# Substitutions in an antibody Fv modelled against a HicA family toxin

The target was a type II toxin-antitoxin system HicA family toxin from Methanosarcinaceae: MRYKCREIEHALKKKGFVEIRSHNHKKFYFQNRSGRFPIKTITSHSNPEYSGILLSQLIHQLHLSPEQFHDLIQCPLSKEKLEEIYVSKFSK

The starting binder was an antibody Fv: VH: QVQLQQPGTDLVKPGASVKLSCKASGYTSKYPGFHWVKQRPGQGLEWIGNIYRGDGFTNQNEKFKNKATLTVDKSSSTAYMHLSSLTSEDSAVYYCAISHLKSEYWGQGTTLTVSS VL: DIVMTQSQKFMSTSVGDRVSVTCKASQNIDDNLAWYQQKPGQSPKALIYSASKRYSGVPDRFTGSGSGTDFTLTISDVQSEDLTEYFCEQTYKPPYTFGGGTKLEIK

This is the structural model for those sequences.
């Protein structure tokens, strides 16, 4: 699996992540009007594409399965469904 | 069922400070945002800010940055709003609210009267 | 700050009618729009989130539509208890902002 950095960043913002820029990186955390969850990841514009270990680390930071991450990027996973996943995962 | 408890009224003198409370009971996420909203008599709704229970991170309307300070006590699931240097313009109903999935819960509001 | 405009402060309608309340955002907010109902002396009641999705327990006569900058709350088969005030709120980014409100009155 291989994804462009811009593709990942666009999907994260569309699905409820807030971006904070820092020099050569962007931090993304899942925060919206209803909650702020302990879910963070970082992208770097020095990495135009993500694959292999870098991609696996990013997916792990998002607390998603590879399949859920694919659905997040390719659109079937809605922002509302993503919030349900995180509420379920981090309420207990 | 989630409920938000707020004191019904508070009467204070100009120049004083007050600390309003909002206690959540029932099932909630560990990570909700407590929102504070002001409504003066006969007027609309004005968002003051929010505080997240999980880490105390706040977003605040710039209009209120020198008026309101938001805090939260995680153990009691109680949000607080401290209002300083009170004037008659601060006389209003103050609501707290939280959202959880497909539900939103509002307190009944605290009516603050700043009397001369 | 994102300014939310409800251009009609008052609207007249009758029980059984269909009425639409409008709300305009000063910039694109995608579908990040909520609608609230407020009866006199009561706290706001949340009706709609994400422009078109009803909160749990909200009657299906309340429908939300729109995206971007133009949003509509439509009440079909208006009931007497619906003759009260409605606010929109942008839920896109802080500071979250409300429209000025629209009061529905009996014709």
């Amino acid at each position: 699996m291989r994804y462009k950095c811009r593709e990942i960043e666009h999907a994260l913002k569309k699905k409820g992540f807030v971006e904070i820029r820092s020099h050569n990186h962007k931090k993304f955390y899942f925060q919206n009007r209803s909650g702020r969850f302990p879910i963070k990841t970082i992208t770097s514009h020095s990495n135009p594409e993500y694959s292999g270990i870098l991609l696996s680390q990013l997916i792990h930071q998002l607390h998603l399965s590879p399949e859920q991450f694919h659905d997040l990027i390719q659109c079937p996973l809605s922002k509302e469904k993503l919030e349900e996943i995180y509420v379920s995962k981090f309420s207990k | 069922q989630v409920q938000l408890q707020q004191p019904g009224t508070d009467l204070v003198k100009p120049g004083a400070s007050v600390k309003l409370s909002c206690k959540a009971s029932g099932y909630t996420s560990k990570y909700p945002g407590f929102h504070w909203v002001k409504q003066r008599p006969g007027q609309g709704l004005e968002w003051i800010g929010n505080i997240y229970r999980g880490d105390g991170f706040t977003n605040q309307n710039e209009k209120f940055k020198n008026k309101a300070t938001l805090t939260v006590d995680k153990s009691s699931s109680t949000a607080y709003m401290h209002l300083s240097s009170l004037t008659s313009e601060d006389s209003a109903v103050y609501y707290c609210a939280i959202s959880h999935l497909k539900s939103e819960y509002w307190g009944q509001g605290t009516t603050l009267t700043v009397s001369s | 700050d994102i300014v939310m405009t409800q251009s009609q402060k008052f609207m007249s309608t009758s029980v059984g009618d269909r009425v639409s309340v409008t709300c305009k955002a000063s910039q694109n907010i995608d579908d990040n729009l909520a609608w609230y109902q407020q009866k006199p002396g009561q706290s706001p009641k949340a009706l709609i989130y994400s422009a078109s999705k009803r909160y749990s327990g909200v009657p299906d006569r309340f429908t939300g539509s729109g995206s971007g900058t133009d949003f509509t709350l439509t009440i079909s088969d208006v009931q007497s208890e619906d003759l009260t005030e409605y606010f929109c709120e942008q839920t896109y980014k802080p500071p979250y902002t409300f429209g000025g409100g629209t009061k529905l009155e009996i014709k």

Binder residues are marked VH or VL, and unmarked residues belong to the target. Numbering is sequential along each chain and follows no antibody scheme.

The site centred on a target loop running from Gln31 to Pro38. Arg33 lay between the antibody domains, paired with VH Glu104 and VL Glu89, while Arg36 faced CDR-H2. A helical stretch from Lys79 to Phe90 met loops from both chains.

All structures and outcomes were computed rather than measured, with each effect judged by comparing predicted interfaces. Each mutant was built on and compared with the parent sequence, meaning the best design up to that point.

## 1. VH F57D and VL Y96L

VH Phe57 in CDR-H2 rested against Arg36, and VL Tyr96 in CDR-L3 against Arg33. With both replaced, predicted binding was greatly reduced, and the pair was dropped. The antibody could no longer be placed reliably. Removing aromatic cover from these arginines was a plausible cause, although the substitutions could not be judged separately.

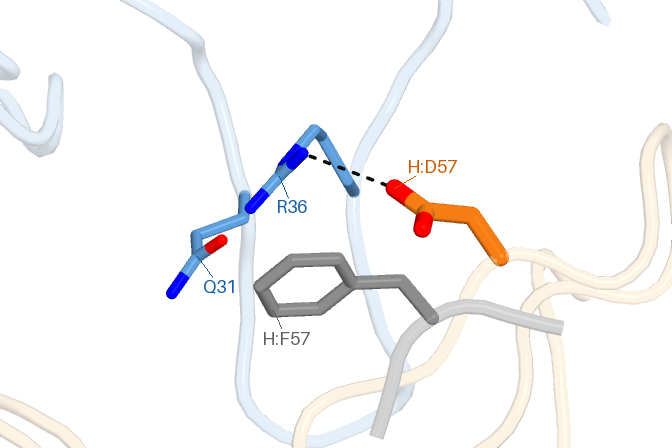
VH F57D is shown near Gln31 and Arg36, with the old side chain gray, the new one orange and target residues blue. Each close-up shows one of several predicted models, with close polar atoms joined by dashes; the discussion ignores those that don't recur across predictions.

## 2. VH K102N

VH Lys102 in CDR-H3 only grazed Glu84. Asparagine was predicted to be harmless but was not adopted. It made no persistent contact, suggesting that the lysine had contributed little.

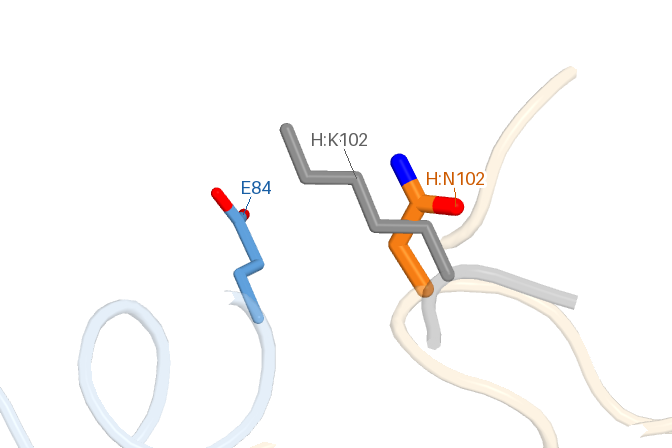
VH K102N is shown with Glu84.

## 3. VH Y31I

VH Tyr31 in CDR-H1 lay against Phe37, Pro38 and Phe90 and shared a backbone hydrogen bond with Arg36. Predicted binding was essentially unchanged, and tyrosine stayed.

VH Ile31 had no lasting contact, and the bond from VH Gly33 to Ser34 disappeared. New interactions may have compensated: VH Pro32 met Ser34, VH Asn59 hydrogen-bonded to Gln31, and VH Lys102 formed a salt bridge with Glu84.

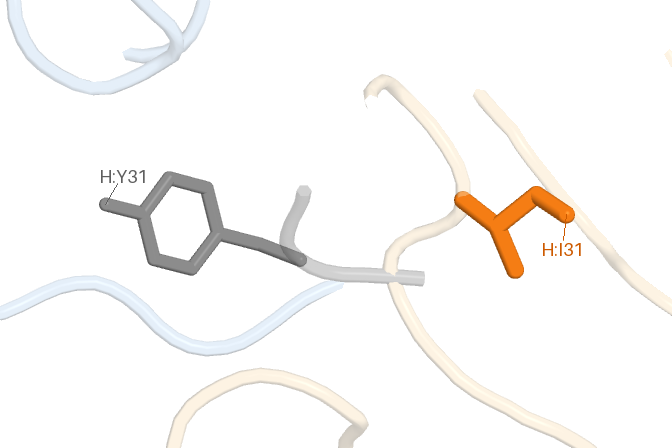
VH Y31I is shown with the old binder laid onto the new pose and no target residue close enough to draw.

## 4. VL Y96R

Arginine replaced the CDR-L3 tyrosine that flanked Arg33. The mutant scored far below the parent sequence and was discarded. No dependable pose emerged. The substitution probably removed a wall of the Arg33 pocket while placing a repelling positive charge beside it.

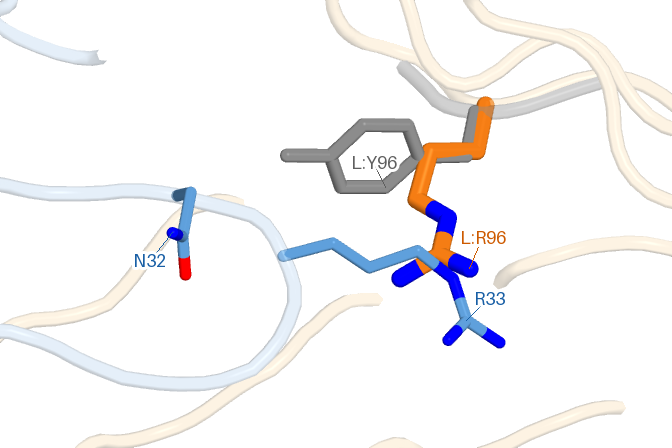
VL Y96R is laid onto the earlier design's pose, beside Asn32 and Arg33.

## 5. VH S29K and VH D55I

VH Ser29 in CDR-H1 lightly touched Ser91, and VH Asp55 in CDR-H2 formed a salt bridge with Arg36. The modelled interaction got weaker, so neither substitution was kept.

The pose shifted, with VH Ile55 against Phe90 and VH Lys29 lacking a stable partner. Contacts appeared at Ser34 and Gly35, but VH Tyr31 lost its hold on Arg36, Phe37 and Pro38. Losing the salt bridge may have let the loop move, though the lysine could also have contributed.

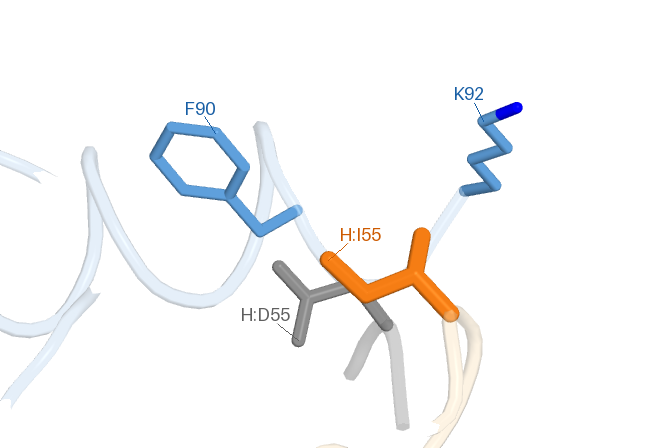
VH D55I is shown near Phe90 and Lys92, with the old binder laid onto the new pose.

## 6. VL T91D

VL Thr91 in CDR-L3 bordered Arg33. The aspartate mutant scored level with the parent sequence and was not carried forward. It preserved the contact and added a salt bridge to Arg33. Because that arginine already had acidic partners, another may only have repaid the cost of taking its charge out of water.

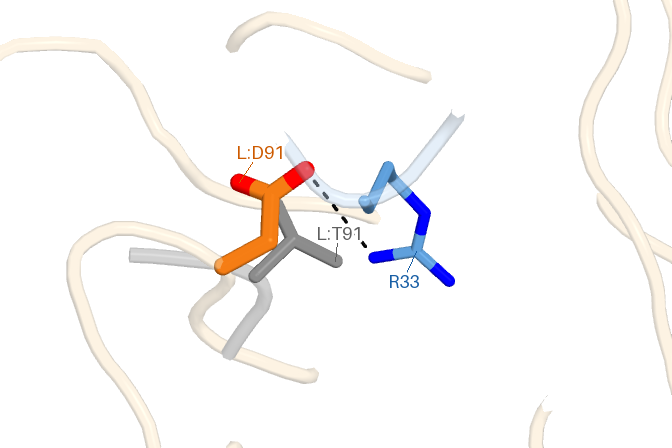
VL T91D is shown beside Arg33.

## 7. VH S99P

VH Ser99 in CDR-H3 hydrogen-bonded to Arg33 and touched Ser34. Proline improved predicted binding and entered the parent sequence. The hydrogen bond was gone, but the ring fitted against both Arg33 and Ser34. Proline restricts backbone motion, so it may have steadied the base of CDR-H3 as well as lining the pocket.

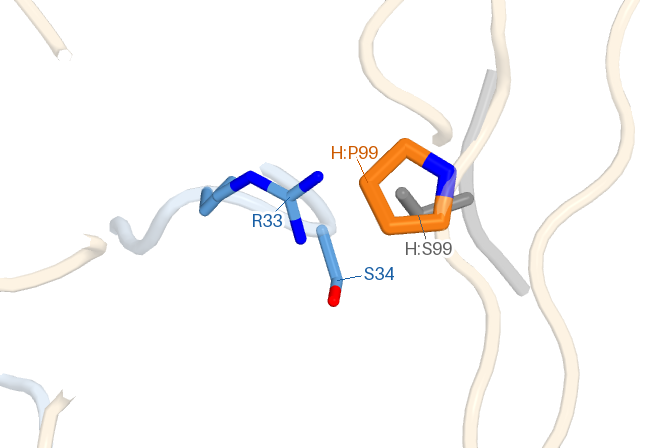
VH S99P is shown with Arg33 and Ser34.

## 8. VH Y52T and VH F57E

In CDR-H2, VH Tyr52 contacted Gln31, Gly35 and Arg36 and hydrogen-bonded to the Asn32 backbone, while VH Phe57 lay against Gln31 and Arg36. The double mutant was expected to be a much weaker binder and was set aside. Its position on the target was uncertain. Loss of the broad aromatic surface supporting the loop was a likely cause, with each substitution's share unresolved.

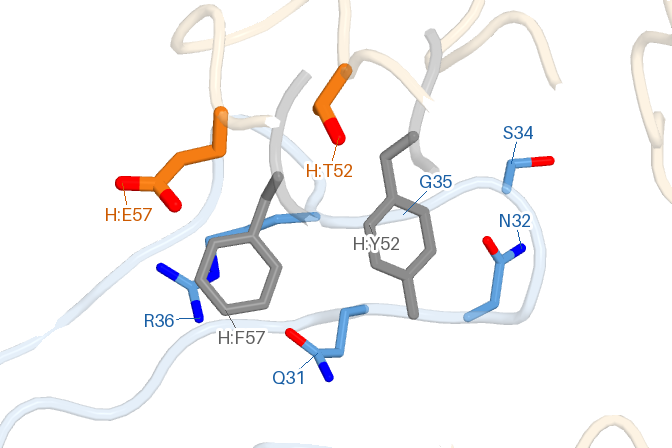
VH Y52T and VH F57E are shown with Gln31, Asn32, Ser34, Gly35 and Arg36.

## 9. VH T28I and VH H100R

VH Thr28 in CDR-H1 brushed Ser91, and VH His100 in CDR-H3 made marginal contact with Ser34 and Val87. Together the substitutions were predicted to be harmful, and the parent sequence stood.

VH Ile28 had no consistent contact, and VH Arg100 remained marginal. VH Pro32 reached Gly35, while VH Tyr31 disengaged from Arg36, Phe37 and Pro38. This suggested a disturbance of CDR-H1, an incomplete explanation because mutant 3 had tolerated similar losses.

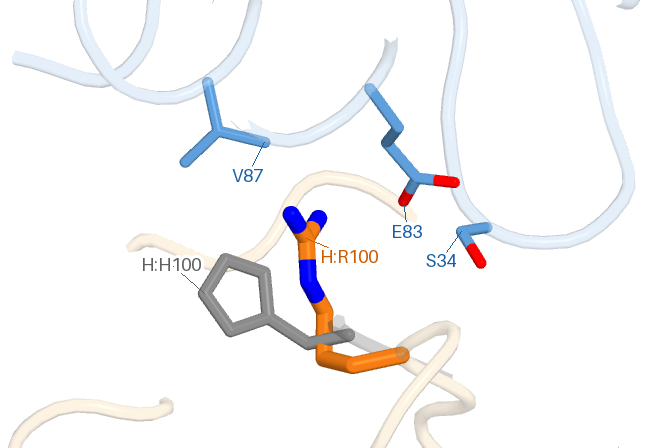
VH H100R is shown with Ser34, Glu83 and Val87.

## 10. VH L101M

VH Leu101 in CDR-H3 sat against Glu83, Glu84 and Val87 on the helix. Methionine reduced predicted binding and was rejected. Only the Val87 contact survived, suggesting that branched leucine fitted this surface better than a flexible, unbranched side chain of similar size.

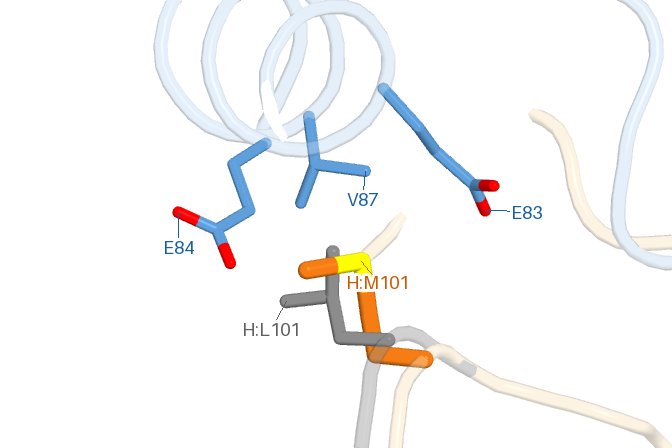
VH L101M is shown with Glu83, Glu84 and Val87.

## 11. VH D55Y and VH P99Y

Tyrosines replaced VH Asp55, the charged partner of Arg36, and VH Pro99, which adjoined Arg33 and Ser34. The modelled interaction got far weaker, and both were discarded. No reliable complex was predicted. A bulky ring may have crowded the Arg33 pocket, but removal of the Arg36 salt bridge could also have mattered.

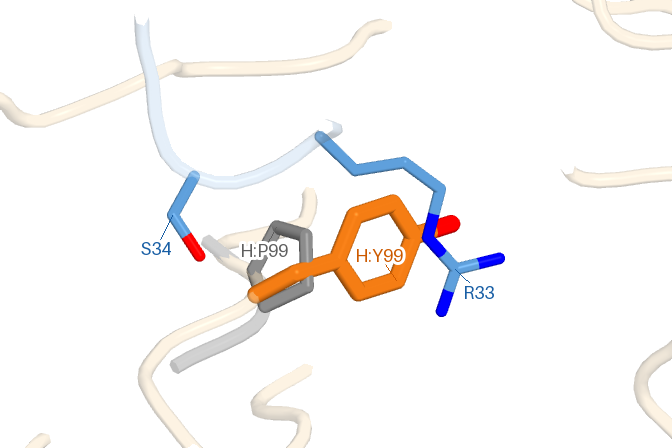
VH P99Y is shown near Arg33 and Ser34.

## 12. VH P99D

The proline beside Arg33 and Ser34 was next replaced on its own. Predicted binding was sharply reduced, so proline remained. VH Asp99 nevertheless formed a salt bridge with Arg33 and touched Ser34. The lost backbone restraint, together with the cost of burying more charge at this spot in an acidic pocket, probably outweighed the new pairing.

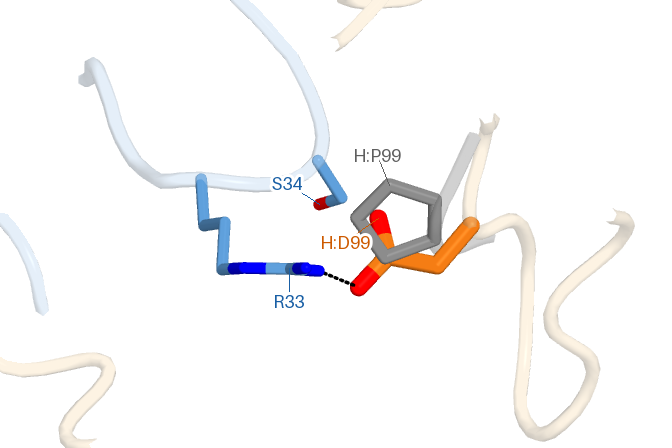
VH P99D is shown beside Arg33 and Ser34.

## 13. VL K53M

VL Lys53 in CDR-L2 lay along Glu80 and formed a salt bridge with it. Methionine was predicted to be harmless, though it was not retained. It did not engage the target, and the hydrogen bond from VL Asn32 to Lys79 also vanished. These polar contacts apparently added little, perhaps because water competed for them.

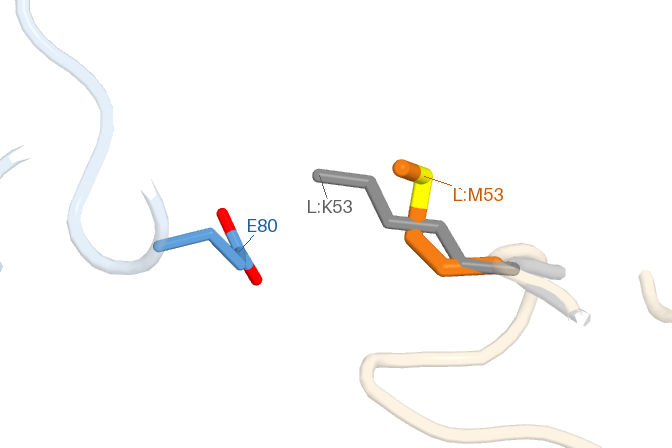
VL K53M is shown with Glu80.

## 14. VL S50N

VL Ser50 in CDR-L2 hydrogen-bonded to Glu80. Asparagine left predicted binding about the same, and the parent sequence kept serine. The new residue also bonded to Glu80, so either small polar side chain seemed adequate.

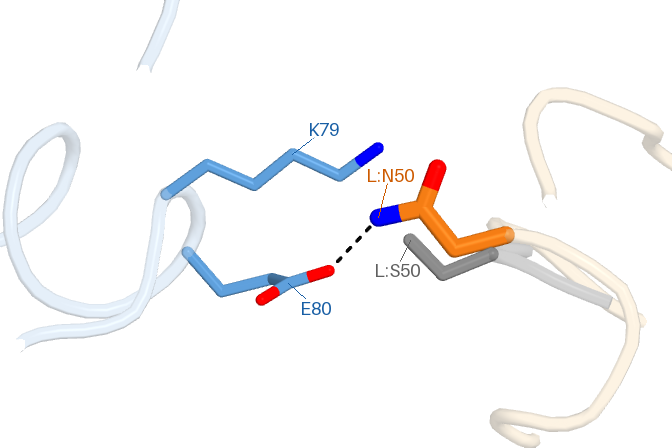
VL S50N is shown near Lys79 and Glu80.

## 15. VH G33A

VH Gly33 in CDR-H1 made a backbone-to-backbone hydrogen bond with Ser34. The alanine mutant scored above the parent sequence and replaced it. The same bond persisted, so the contacts did not explain the gain. Alanine is less flexible than glycine and may have favored the bound shape of the loop.

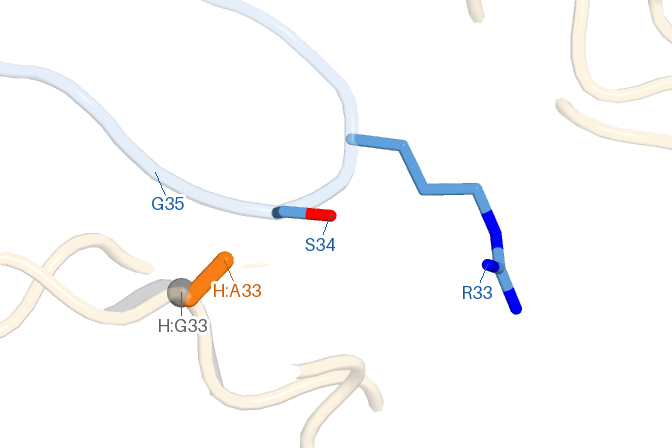
VH G33A is shown with Arg33, Ser34 and Gly35.

## 16. VL D31W

VL Asp31 in CDR-L1 formed a salt bridge with Lys79 while lying near the like charge of Glu80. Tryptophan was predicted to be harmful and was not kept. It found no stable contact, and neighbouring VL Asp30 lost its salt bridge with Lys14. These lysine pairings seemed to be worth more than any relief from Glu80 repulsion.

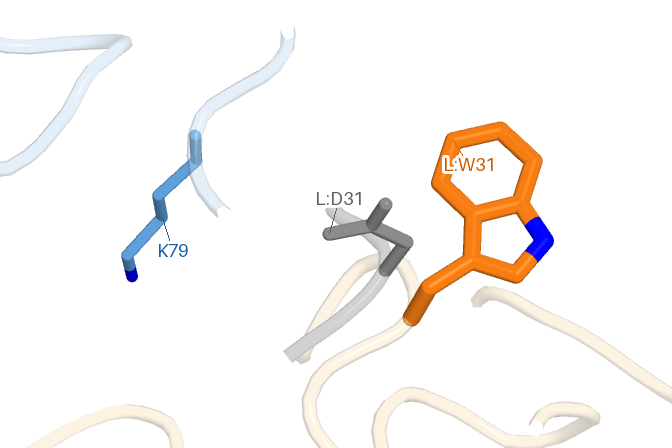
VL D31W is shown beside Lys79.

## 17. VH S29F and VH P32A

In CDR-H1, VH Ser29 now just reached Phe37, and VH Pro32 skimmed Ser34 and Gly35. The modelled interaction got stronger, and both substitutions joined the parent sequence.

VH Phe29 nestled against Phe37 and Val87, while VH Ala32 only brushed Ser34. VH His100 settled onto Val87, and VH Lys30 lost its contacts with Lys92. Better coverage of the hydrophobic patch was a plausible reason, but neither substitution was tested alone.

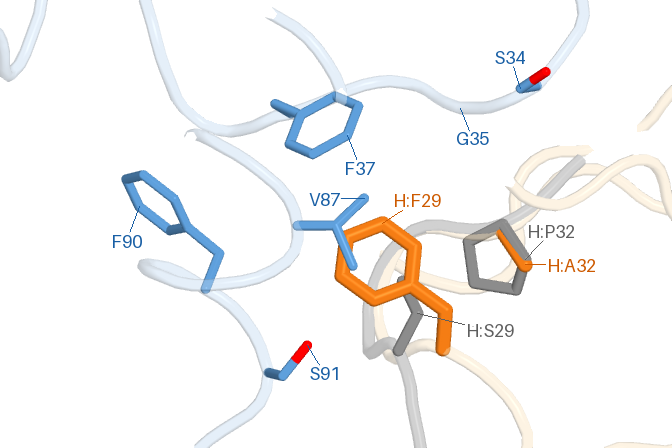
VH S29F and VH P32A are shown with Ser34, Gly35, Phe37, Val87, Phe90 and Ser91.

## 18. VH F57V

Valine replaced the CDR-H2 phenylalanine resting on Arg36. Predicted binding was about the same, and phenylalanine was retained. VH Val57 still contacted Arg36, suggesting that a smaller nonpolar side chain sufficed. The large losses in mutants 1 and 8 therefore more likely reflected an acid at this position, the accompanying substitutions, or both.

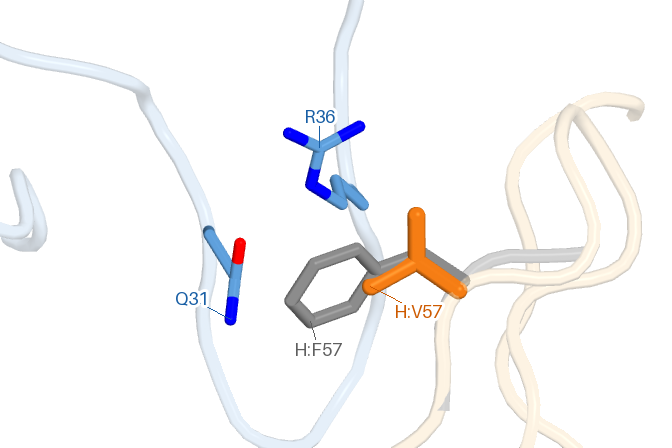
VH F57V is shown near Gln31 and Arg36.

## The resulting design

The best design came from mutant 17 and carried VH S29F, P32A, G33A and S99P, with VL unaltered. Its interface was predicted with confidence, and it was expected to be a much stronger binder than the starting Fv.

Its sequence was: VH: QVQLQQPGTDLVKPGASVKLSCKASGYTFKYAAFHWVKQRPGQGLEWIGNIYRGDGFTNQNEKFKNKATLTVDKSSSTAYMHLSSLTSEDSAVYYCAIPHLKSEYWGQGTTLTVSS VL: DIVMTQSQKFMSTSVGDRVSVTCKASQNIDDNLAWYQQKPGQSPKALIYSASKRYSGVPDRFTGSGSGTDFTLTISDVQSEDLTEYFCEQTYKPPYTFGGGTKLEIK

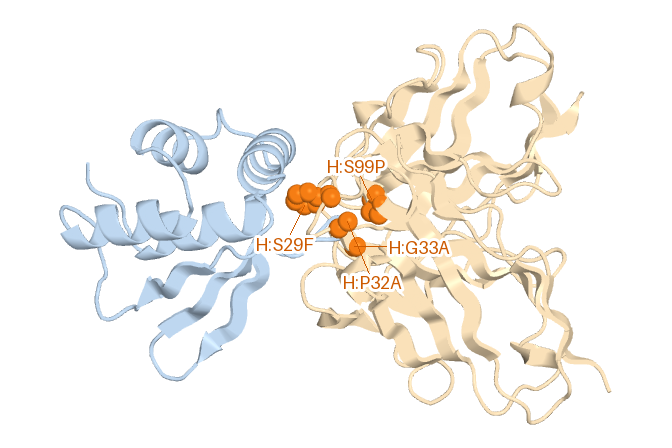
The whole final complex is shown with the target pale blue, the binder pale orange and side chains that differ from the start as orange spheres.

## What this target wants from a binder

The predictions favored enclosing Arg33 with aromatic VL Tyr96 and compact, rigid VH Pro99. VH His35, VH Glu104, VL Tyr36 and VL Glu89 completed that pocket but were never varied. Along the rest of the target loop, the favored design had alanine at VH 33, tyrosine at VH 52, an acid at VH 55 and a nonpolar residue at VH 57. The evidence for VH 52 and 55 came only from double mutants.

Beyond the loop, the models preferred leucine at VH 101 against the helix and aspartate at VL 31 facing Lys79. They also favored phenylalanine at VH 29, covering Phe37 and Val87, in combination with alanine at VH 32. VH 31 and 102 and VL 50, 53 and 91 tolerated the replacements tried.

The predictions argued against a positive charge at VL 96, an acid at VH 99, trading the VL 31 salt bridge for bulk, and replacing both CDR-H2 aromatics with polar residues. Around Arg33, they favored small residues likely to steady the binder's loops over additional salt bridges.